# Side-chain swaps in a nanobody against a Haloferax DUSAM domain

The site on this DUSAM domain-containing protein from Haloferax posed a problem of mixed chemistry. Its largely helical surface placed nonpolar side chains beside acidic and basic ones, so a binder had to cover the former without burying the latter unpaired. All structures and effects described here were computed, and none was measured in a laboratory.

Target sequence: MTDAVDLPVRVRDALTAAFGDAREAIRSGDTETARECTEKASRILQHKVPPSPLKEQLKHGLAAVERTVADEPLVASEYLRLMKQLLDE

Starting nanobody (VHH): QVQLAETGGGLVQPGGARTLSCAASESTIRFSVMGWYRQAPGKPRELVAEINRDGDTYYGDSLKGRFTISRDNAANTVNLQMNNLAPEDTALYYCNAVSRSGFDPRSYWGQGTQVTVSS

In silico complex, binder last:
């Protein structure tokens, strides 16, 4: 379980879906779609997640995905896996 | 420093088969995922296959069914069996591995091995 006790289920599900969609796009080589998914996640994080250690870790992870998605797709995919794992804890 | 060395490339006839091997200089259990990418001239690099430490695999959409990835942790290798090769499979094939480290995964790449499919 995560420190997302205050996080509405719909918000957690939307972030999880966006991270999953980004991973699938990376595996298909569709960097544009992957960026759209991470931008969607970033907006959810900005507007729907209160200040918290979880929020800061997810912001770090999303920034790392943006930096790596084009040239290091397995790294970007691994960040997304770790971010999904944070939501389940 | 982790080093990855690809072998098994070369010239092959259409319809042929080939196995690529990637040898790691350190134990492969340290990697959360290993895989193969390829890049043909003038095209972006694309995922061929990946395999995680648990043996779960994923294949690029256009490659499914013809290629098989396997991981041999005792030999510190990841292998790619390629069957029914066609000219569109001509590319430089790279081994890639991503470390098992906290929230800061690192990747390592081999130099690549060329596979050329021509009659």
């Amino acid at each position: 379980m995560t420190d997302a006790v205050d996080l509405p289920v719909r918000v957690r599900d939307a972030l999880t879906a966006a991270f999953g969609d980004a991973r699938e796009a990376i595996r298909s080589g569709d960097t544009e779609t992957a960026r759209e998914c991470t931008e969607k996640a970033s907006r959810i994080l900005q507007h729907k997640v209160p200040p918290s250690p979880l929020k800061e870790q997810l912001k770090h992870g999303l920034a790392a995905v943006e930096r790596t998605v084009a040239d290091e797709p397995l790294v970007a995919s691994e960040y997304l896996r770790l971010m999904k794992q944070l939501l389940d804890e | 420093q982790v080093q990855l060395a690809e072998t098994g490339g070369g010239l092959v006839q259409p319809g042929g088969a080939r196995t690529l091997s990637c040898a790691a200089s350190e134990s492969t259990i340290r990697f959360s995922v290993m895989g193969w990418y390829r890049q043909a001239p003038g095209k972006p690099r694309e995922l061929v296959a990946e395999i995680n430490r648990d043996g779960d695999t994923y294949y690029g959409d256009s490659l499914k069914g013809r290629f098989t990835i396997s991981r041999d942790n005792a030999a510190n290798t990841v292998n790619l069996q390629m069957n029914n090769l066609a000219p569109e499979d001509t590319a430089l094939y790279y081994c890639n591995a991503v470390s098992r480290s906290g929230f800061d995964p690192r990747s390592y790449w081999g130099q690549g091995t060329q596979v050329t499919v021509s009659s």

Residues were numbered sequentially along each chain, not by an antibody scheme. Each candidate was made from the template, meaning the best design up to that point.

## 1. S107→Y

Binder S107, in the CDR3 loop, formed a hydrogen bond with target E72. With tyrosine there, predicted affinity decreased. Y107 kept the bond and lay against E72, but the nanobody shifted, gaining some contacts while losing those from S32, Y37 and R45 to target E78, P73 and D71, respectively. The ring probably needed more room than the original orientation allowed.

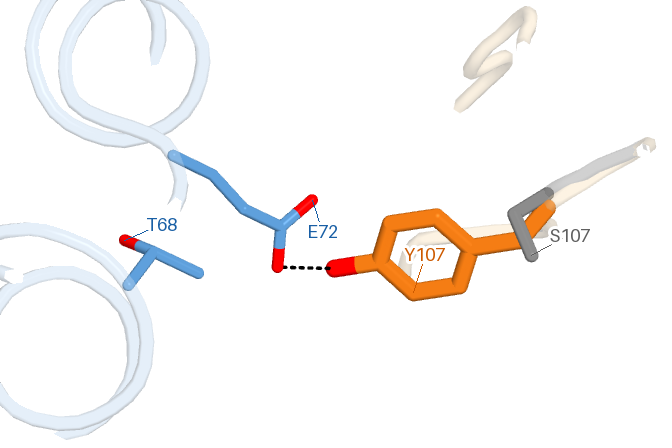
S107→Y near target T68 and E72, with the old binder laid onto the new pose, the old side chain gray, the new one orange and target residues blue. The close-ups each come from a single predicted structure, whose polar contacts are dashed; only those that persist from model to model count as bonds in the text.

## 2. E50→L

In CDR2, binder E50 made a salt bridge with target R27 and rested against target L74. The leucine candidate was predicted to bind far more weakly, and it could not be placed reliably on the target. Leucine cannot pair with arginine's charge, so the missing salt bridge was a likely cause.

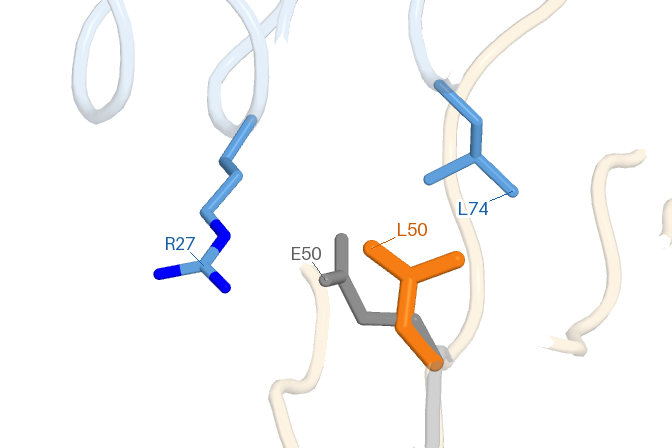
E50→L superimposed on the template's pose, beside target R27 and L74.

## 3. N96→R, G102→T and D104→N

These swaps all lay in CDR3, where N96 contacted target L74, G102 grazed target L82, and D104 brushed target H60 and Y79. Together they decreased predicted affinity and left the binding geometry uncertain. A long, charged arginine may have fitted poorly beside nonpolar L74, but its effect could not be separated from the others.

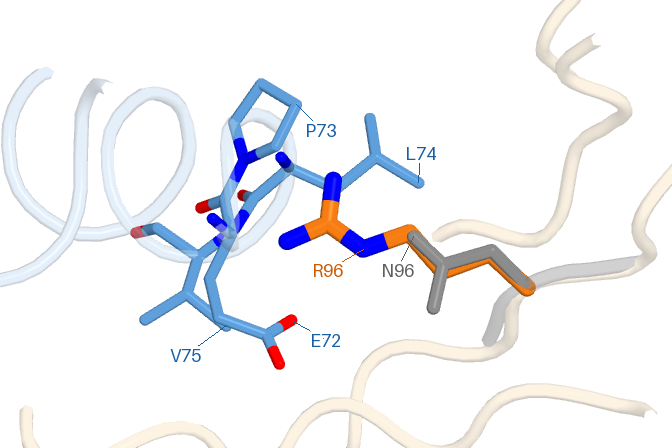
N96→R overlaid on the template's pose, near target E72, P73, L74 and V75.

## 4. D104→E

This swap lengthened the acidic CDR3 side chain that lay just within reach of target H60 and Y79. The candidate was predicted to bind more weakly. E104 formed hydrogen bonds with both residues, but binder V33 and E50 lost contact with target L74, and binder R45 lost its bond to the backbone of target D71. Those losses apparently outweighed the local gain.

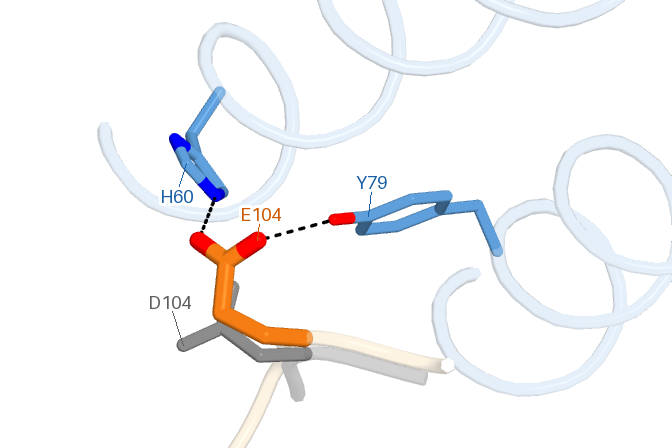
D104→E beside target H60 and Y79.

## 5. F103→D

Aspartate replaced a CDR3 phenylalanine that lay across target H60, G61, Y79, L82, M83 and L86. Predicted affinity increased, and this candidate became the template. D103 only skimmed Y79, while binder V98 gained contact with target V75. The contacts did not explain why giving up so much nonpolar packing was favorable.

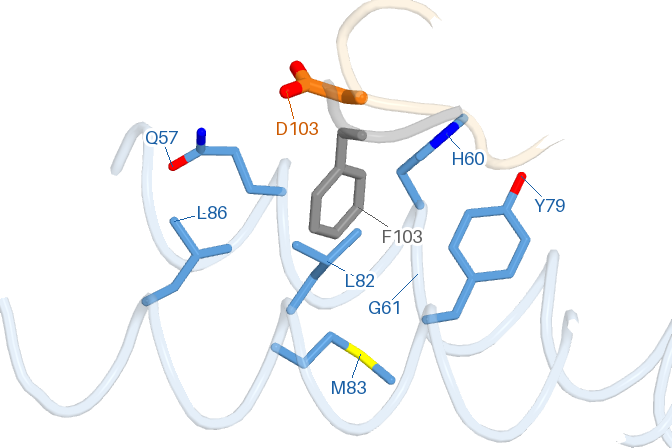
F103→D among target H60, G61, Y79, L82, M83 and L86.

## 6. Y58→F

Binder Y58, in CDR2, leaned against target R27 and formed a hydrogen bond with target E24. Removing its hydroxyl decreased predicted affinity sharply, and no dependable arrangement of the complex emerged. This particular template may have relied on the bond to E24, although the uncertain structure left that unconfirmed.

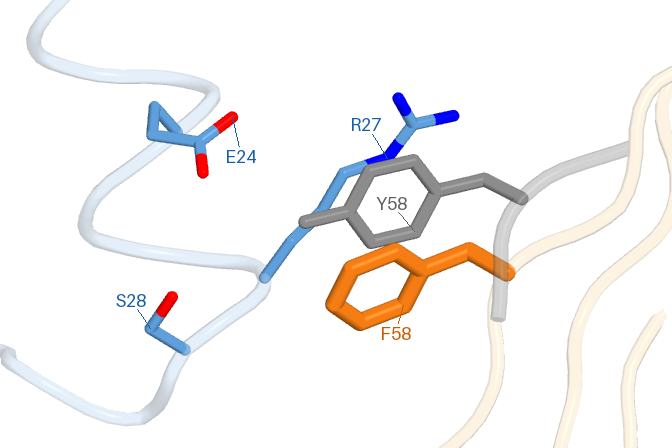
Y58→F near target E24, R27 and S28.

## 7. Y58→F, P105→L and R106→S

The same CDR2 swap, beside target E24 and R27, was combined with two in CDR3. Binder P105 had touched target E78, Y79 and L82, whereas R106 had no consistent partner. This candidate was predicted to bind more tightly, and all three swaps were carried forward.

F58 stayed against target R27. L105 contacted target V75, E78 and Y79, and its backbone formed a hydrogen bond with Y79. Binder Y37 gained packing and a hydrogen bond at target L74, although binder V98 lost target E78 and binder D104 lost its bond to Y79. Since Y58→F alone had been unfavorable, one or both CDR3 swaps probably compensated, perhaps by reseating the loop.

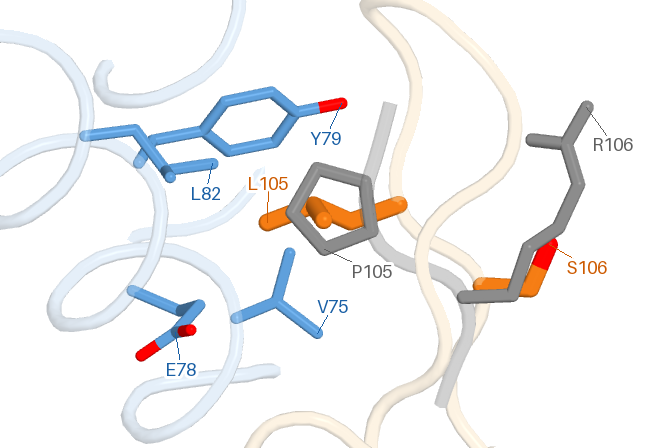
P105→L and R106→S with target V75, E78, Y79 and L82.

## 8. D103→E, L105→R and S107→N

In the template's CDR3, D103 lightly touched target H60 and Y79, L105 covered target V75, E78 and Y79, and S107 bonded to target E72. Swapping all three caused a large decrease in predicted affinity, with no trustworthy placement of the binder. Arginine may have been ill suited to the leucine's partly nonpolar surroundings, but no swap was isolated.

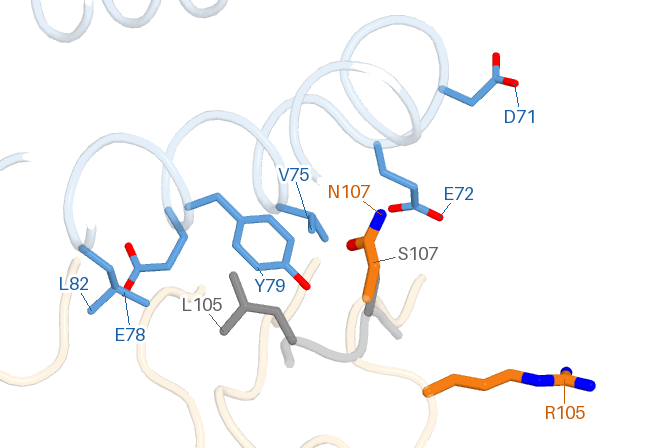
L105→R and S107→N laid onto the template's pose, near target E72, V75, E78 and Y79.

## 9. D103→F

Phenylalanine returned to CDR3 in place of the aspartate that had made only glancing contact with target H60 and Y79. Predicted affinity increased, making this the new template. F103 packed against target H60, L82 and L86 and made a backbone hydrogen bond to H60. Binder R100 also came near target R81, a potentially repulsive pairing.

Covering the leucines plausibly supplied the gain. The preference was the reverse of that in candidate 5, suggesting that the ring's value depended on the intervening swaps at positions 58, 105 and 106.

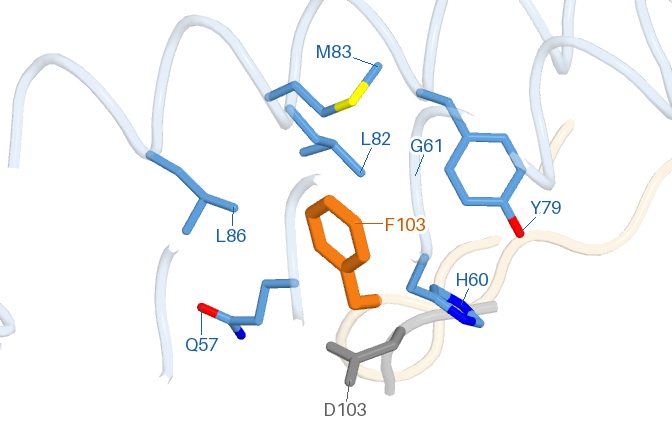
D103→F among target H60, Y79, L82 and L86.

## 10. E50→R

This swap reversed the charge of the CDR2 residue that paired with target R27 and touched target L74. The result was predicted to bind more weakly. The nanobody moved, with R50 forming a salt bridge to target E72 and binder D56 taking over R27, while binder Y37 lost its contact with target P73 and its bond to the L74 backbone. The replacement pairs seemed to compensate only partly.

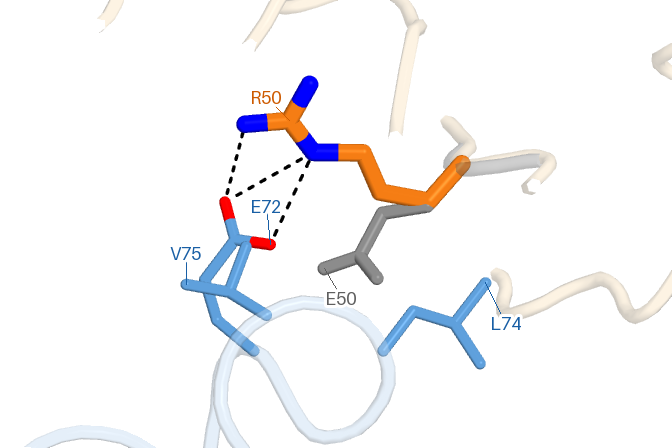
E50→R near target E72, L74 and V75, with the old binder laid onto the new pose.

## 11. E50→F

An aromatic ring replaced the same glutamate beside target R27 and L74. Predicted affinity decreased greatly. F50 still touched L74 but offered no salt bridge. Binder L47 moved from target R27 to P73, binder N96 lost L74, and binder D61 reached target S28. Taken with the leucine and arginine results, this suggested that position 50 needed its negative charge.

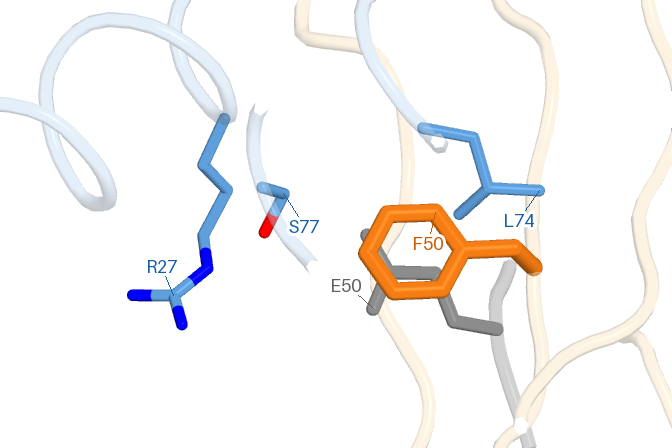
E50→F beside target R27, L74 and S77.

## 12. S32→R, F103→K and L105→Y

Binder S32, in CDR1, had bonded to target E78. In CDR3, F103 had covered target H60, L82 and L86, and L105 had lain against target V75, E78, Y79 and L82. The combination was predicted to bind much more weakly, and its position on the target was unresolved. Added positive charge near target R81 or crowding at position 105 could have contributed, but the individual effects were unknown.

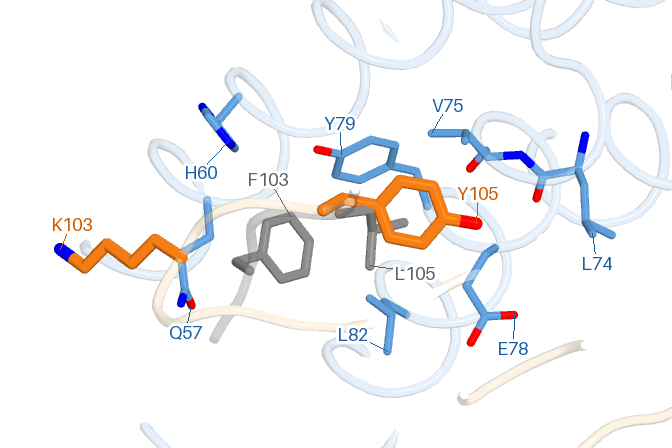
L105→Y and F103→K superimposed on the template's pose, with target H60, V75, E78, Y79 and L82.

## 13. L105→I

Leucine gave way to its isomer at the CDR3 position that touched target V75, E78, Y79 and L82 and bonded to Y79 through its backbone. A steep decrease in predicted affinity followed. I105 lost both L82 and the backbone bond. Although some packing was gained elsewhere, the hydrogen bonds from binder F103 to target H60 and binder Y37 to target L74 also disappeared. Isoleucine branches closer to the backbone, which may have distorted the loop.

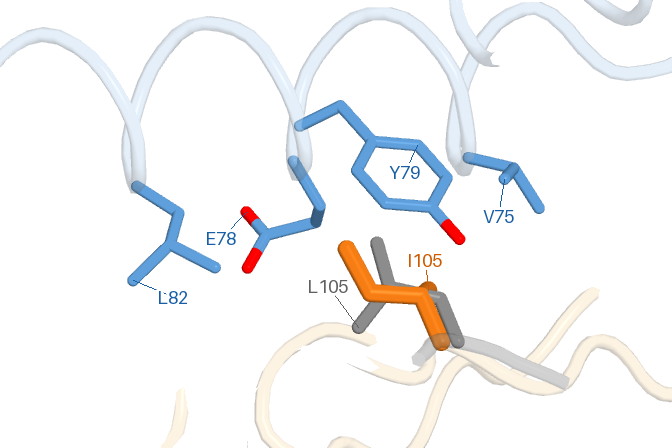
L105→I against target V75, E78, Y79 and L82.

## 14. F58→D

The CDR2 ring resting on target R27 was swapped for aspartate. This candidate was predicted to bind far more weakly. D58 kept contact with R27 and formed a salt bridge to it, but binder E50 lost its own. The new acid apparently competed for the arginine, so the ring was given up with no net gain in charge pairing.

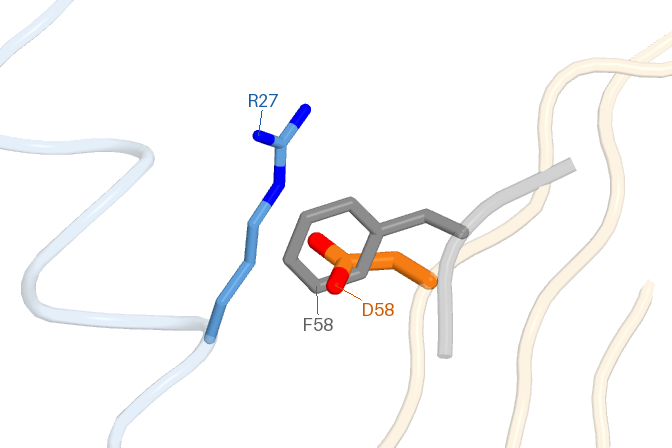
F58→D beside target R27.

## 15. F58→Y, N96→T and S107→N

Binder F58, in CDR2, had contacted target R27, while in CDR3 N96 had touched target L74 and S107 had bonded to target E72. With all three swapped, predicted affinity decreased substantially.

Y58 regained the bond to target E24 and T96 remained against L74, but N107 contacted target V75 in place of E72. In the binder framework, W109 also lost E72, and R45 lost its bond to target D71. Release of this target loop was a plausible cause, though it could not be assigned to one swap.

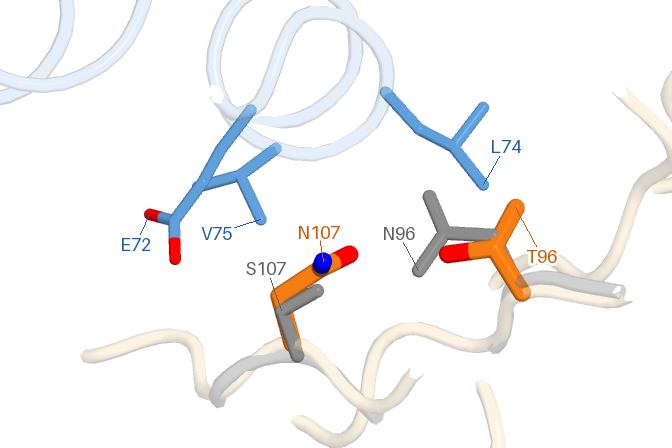
S107→N and N96→T near target E72, L74 and V75.

## 16. F103→T

Threonine replaced the CDR3 ring that covered target H60, L82 and L86. The candidate was predicted to bind much more weakly. T103 preserved the packing and backbone bond at H60 but reached neither leucine, and binder R100 no longer sat close to target R81. In this template, nonpolar coverage appeared to matter more than relief of that repulsion.

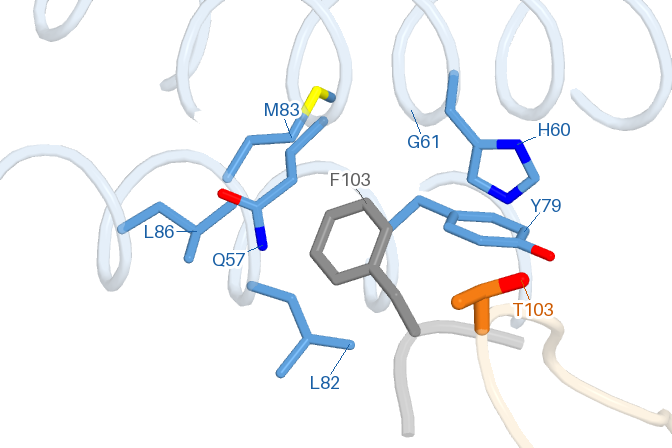
F103→T among target H60, Y79, L82 and L86.

## 17. E50→I, F103→N and L105→N

These swaps replaced the CDR2 partner of target R27 and the CDR3 side chains that together spanned target H60, V75, E78, Y79, L82 and L86. Predicted affinity decreased by a wide margin, and the complex could not be modelled with confidence. Losing the salt bridge and nonpolar packing together was a likely explanation, although their shares could not be separated.

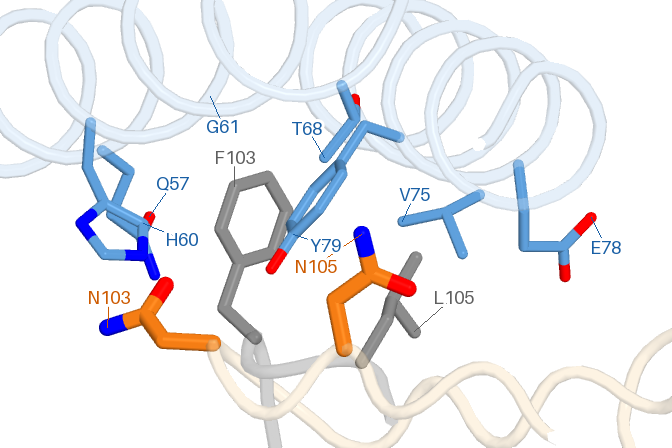
L105→N and F103→N overlaid on the template's pose, near target H60, V75, E78 and Y79.

## The final design and what the predictions favored

Candidate 9 was the best overall and was predicted to bind far more tightly than the starting nanobody, with a confidently modelled interface. It differed from the start by Y58→F, P105→L and R106→S, position 103 having returned to phenylalanine.

Final sequence: QVQLAETGGGLVQPGGARTLSCAASESTIRFSVMGWYRQAPGKPRELVAEINRDGDTFYGDSLKGRFTISRDNAANTVNLQMNNLAPEDTALYYCNAVSRSGFDLSSYWGQGTQVTVSS

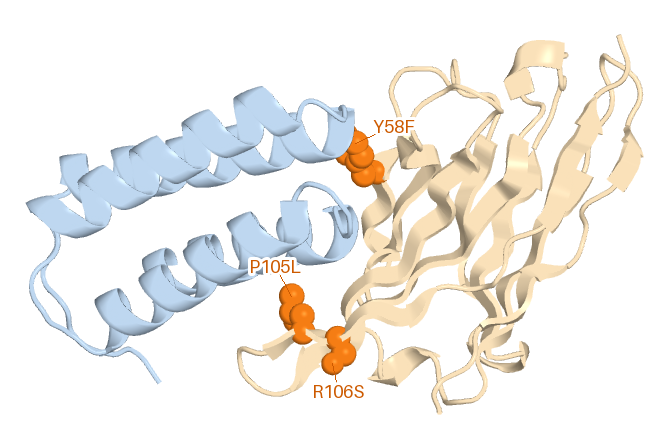
The whole final complex, with the target pale blue, the binder pale orange and side chains that differ from the start as orange spheres.

The predictions favored a binder that met target R27 with glutamate at position 50 and an aromatic ring at 58. In CDR3, they favored leucine at 105 against target V75, E78, Y79 and L82, together with phenylalanine at 103 over target H60, L82 and L86, each also making a backbone hydrogen bond. The preferences at 58 and 103 depended on the surrounding sequence. Around these positions, binder V33, Y37, N96 and V98 enclosed target L74, while a small serine at 107 and framework W109 and R45 held the target's D71–E72 loop.

The changes to avoid were removing or reversing the charge at 50, adding a competing acid at 58, enlarging 104 or 107, moving the branch at 105 toward the backbone and, in the final sequence, shrinking 103. A new hydrogen bond or salt bridge did not increase predicted affinity when it came at the cost of the established contacts with target R27, L74 or the acidic loop.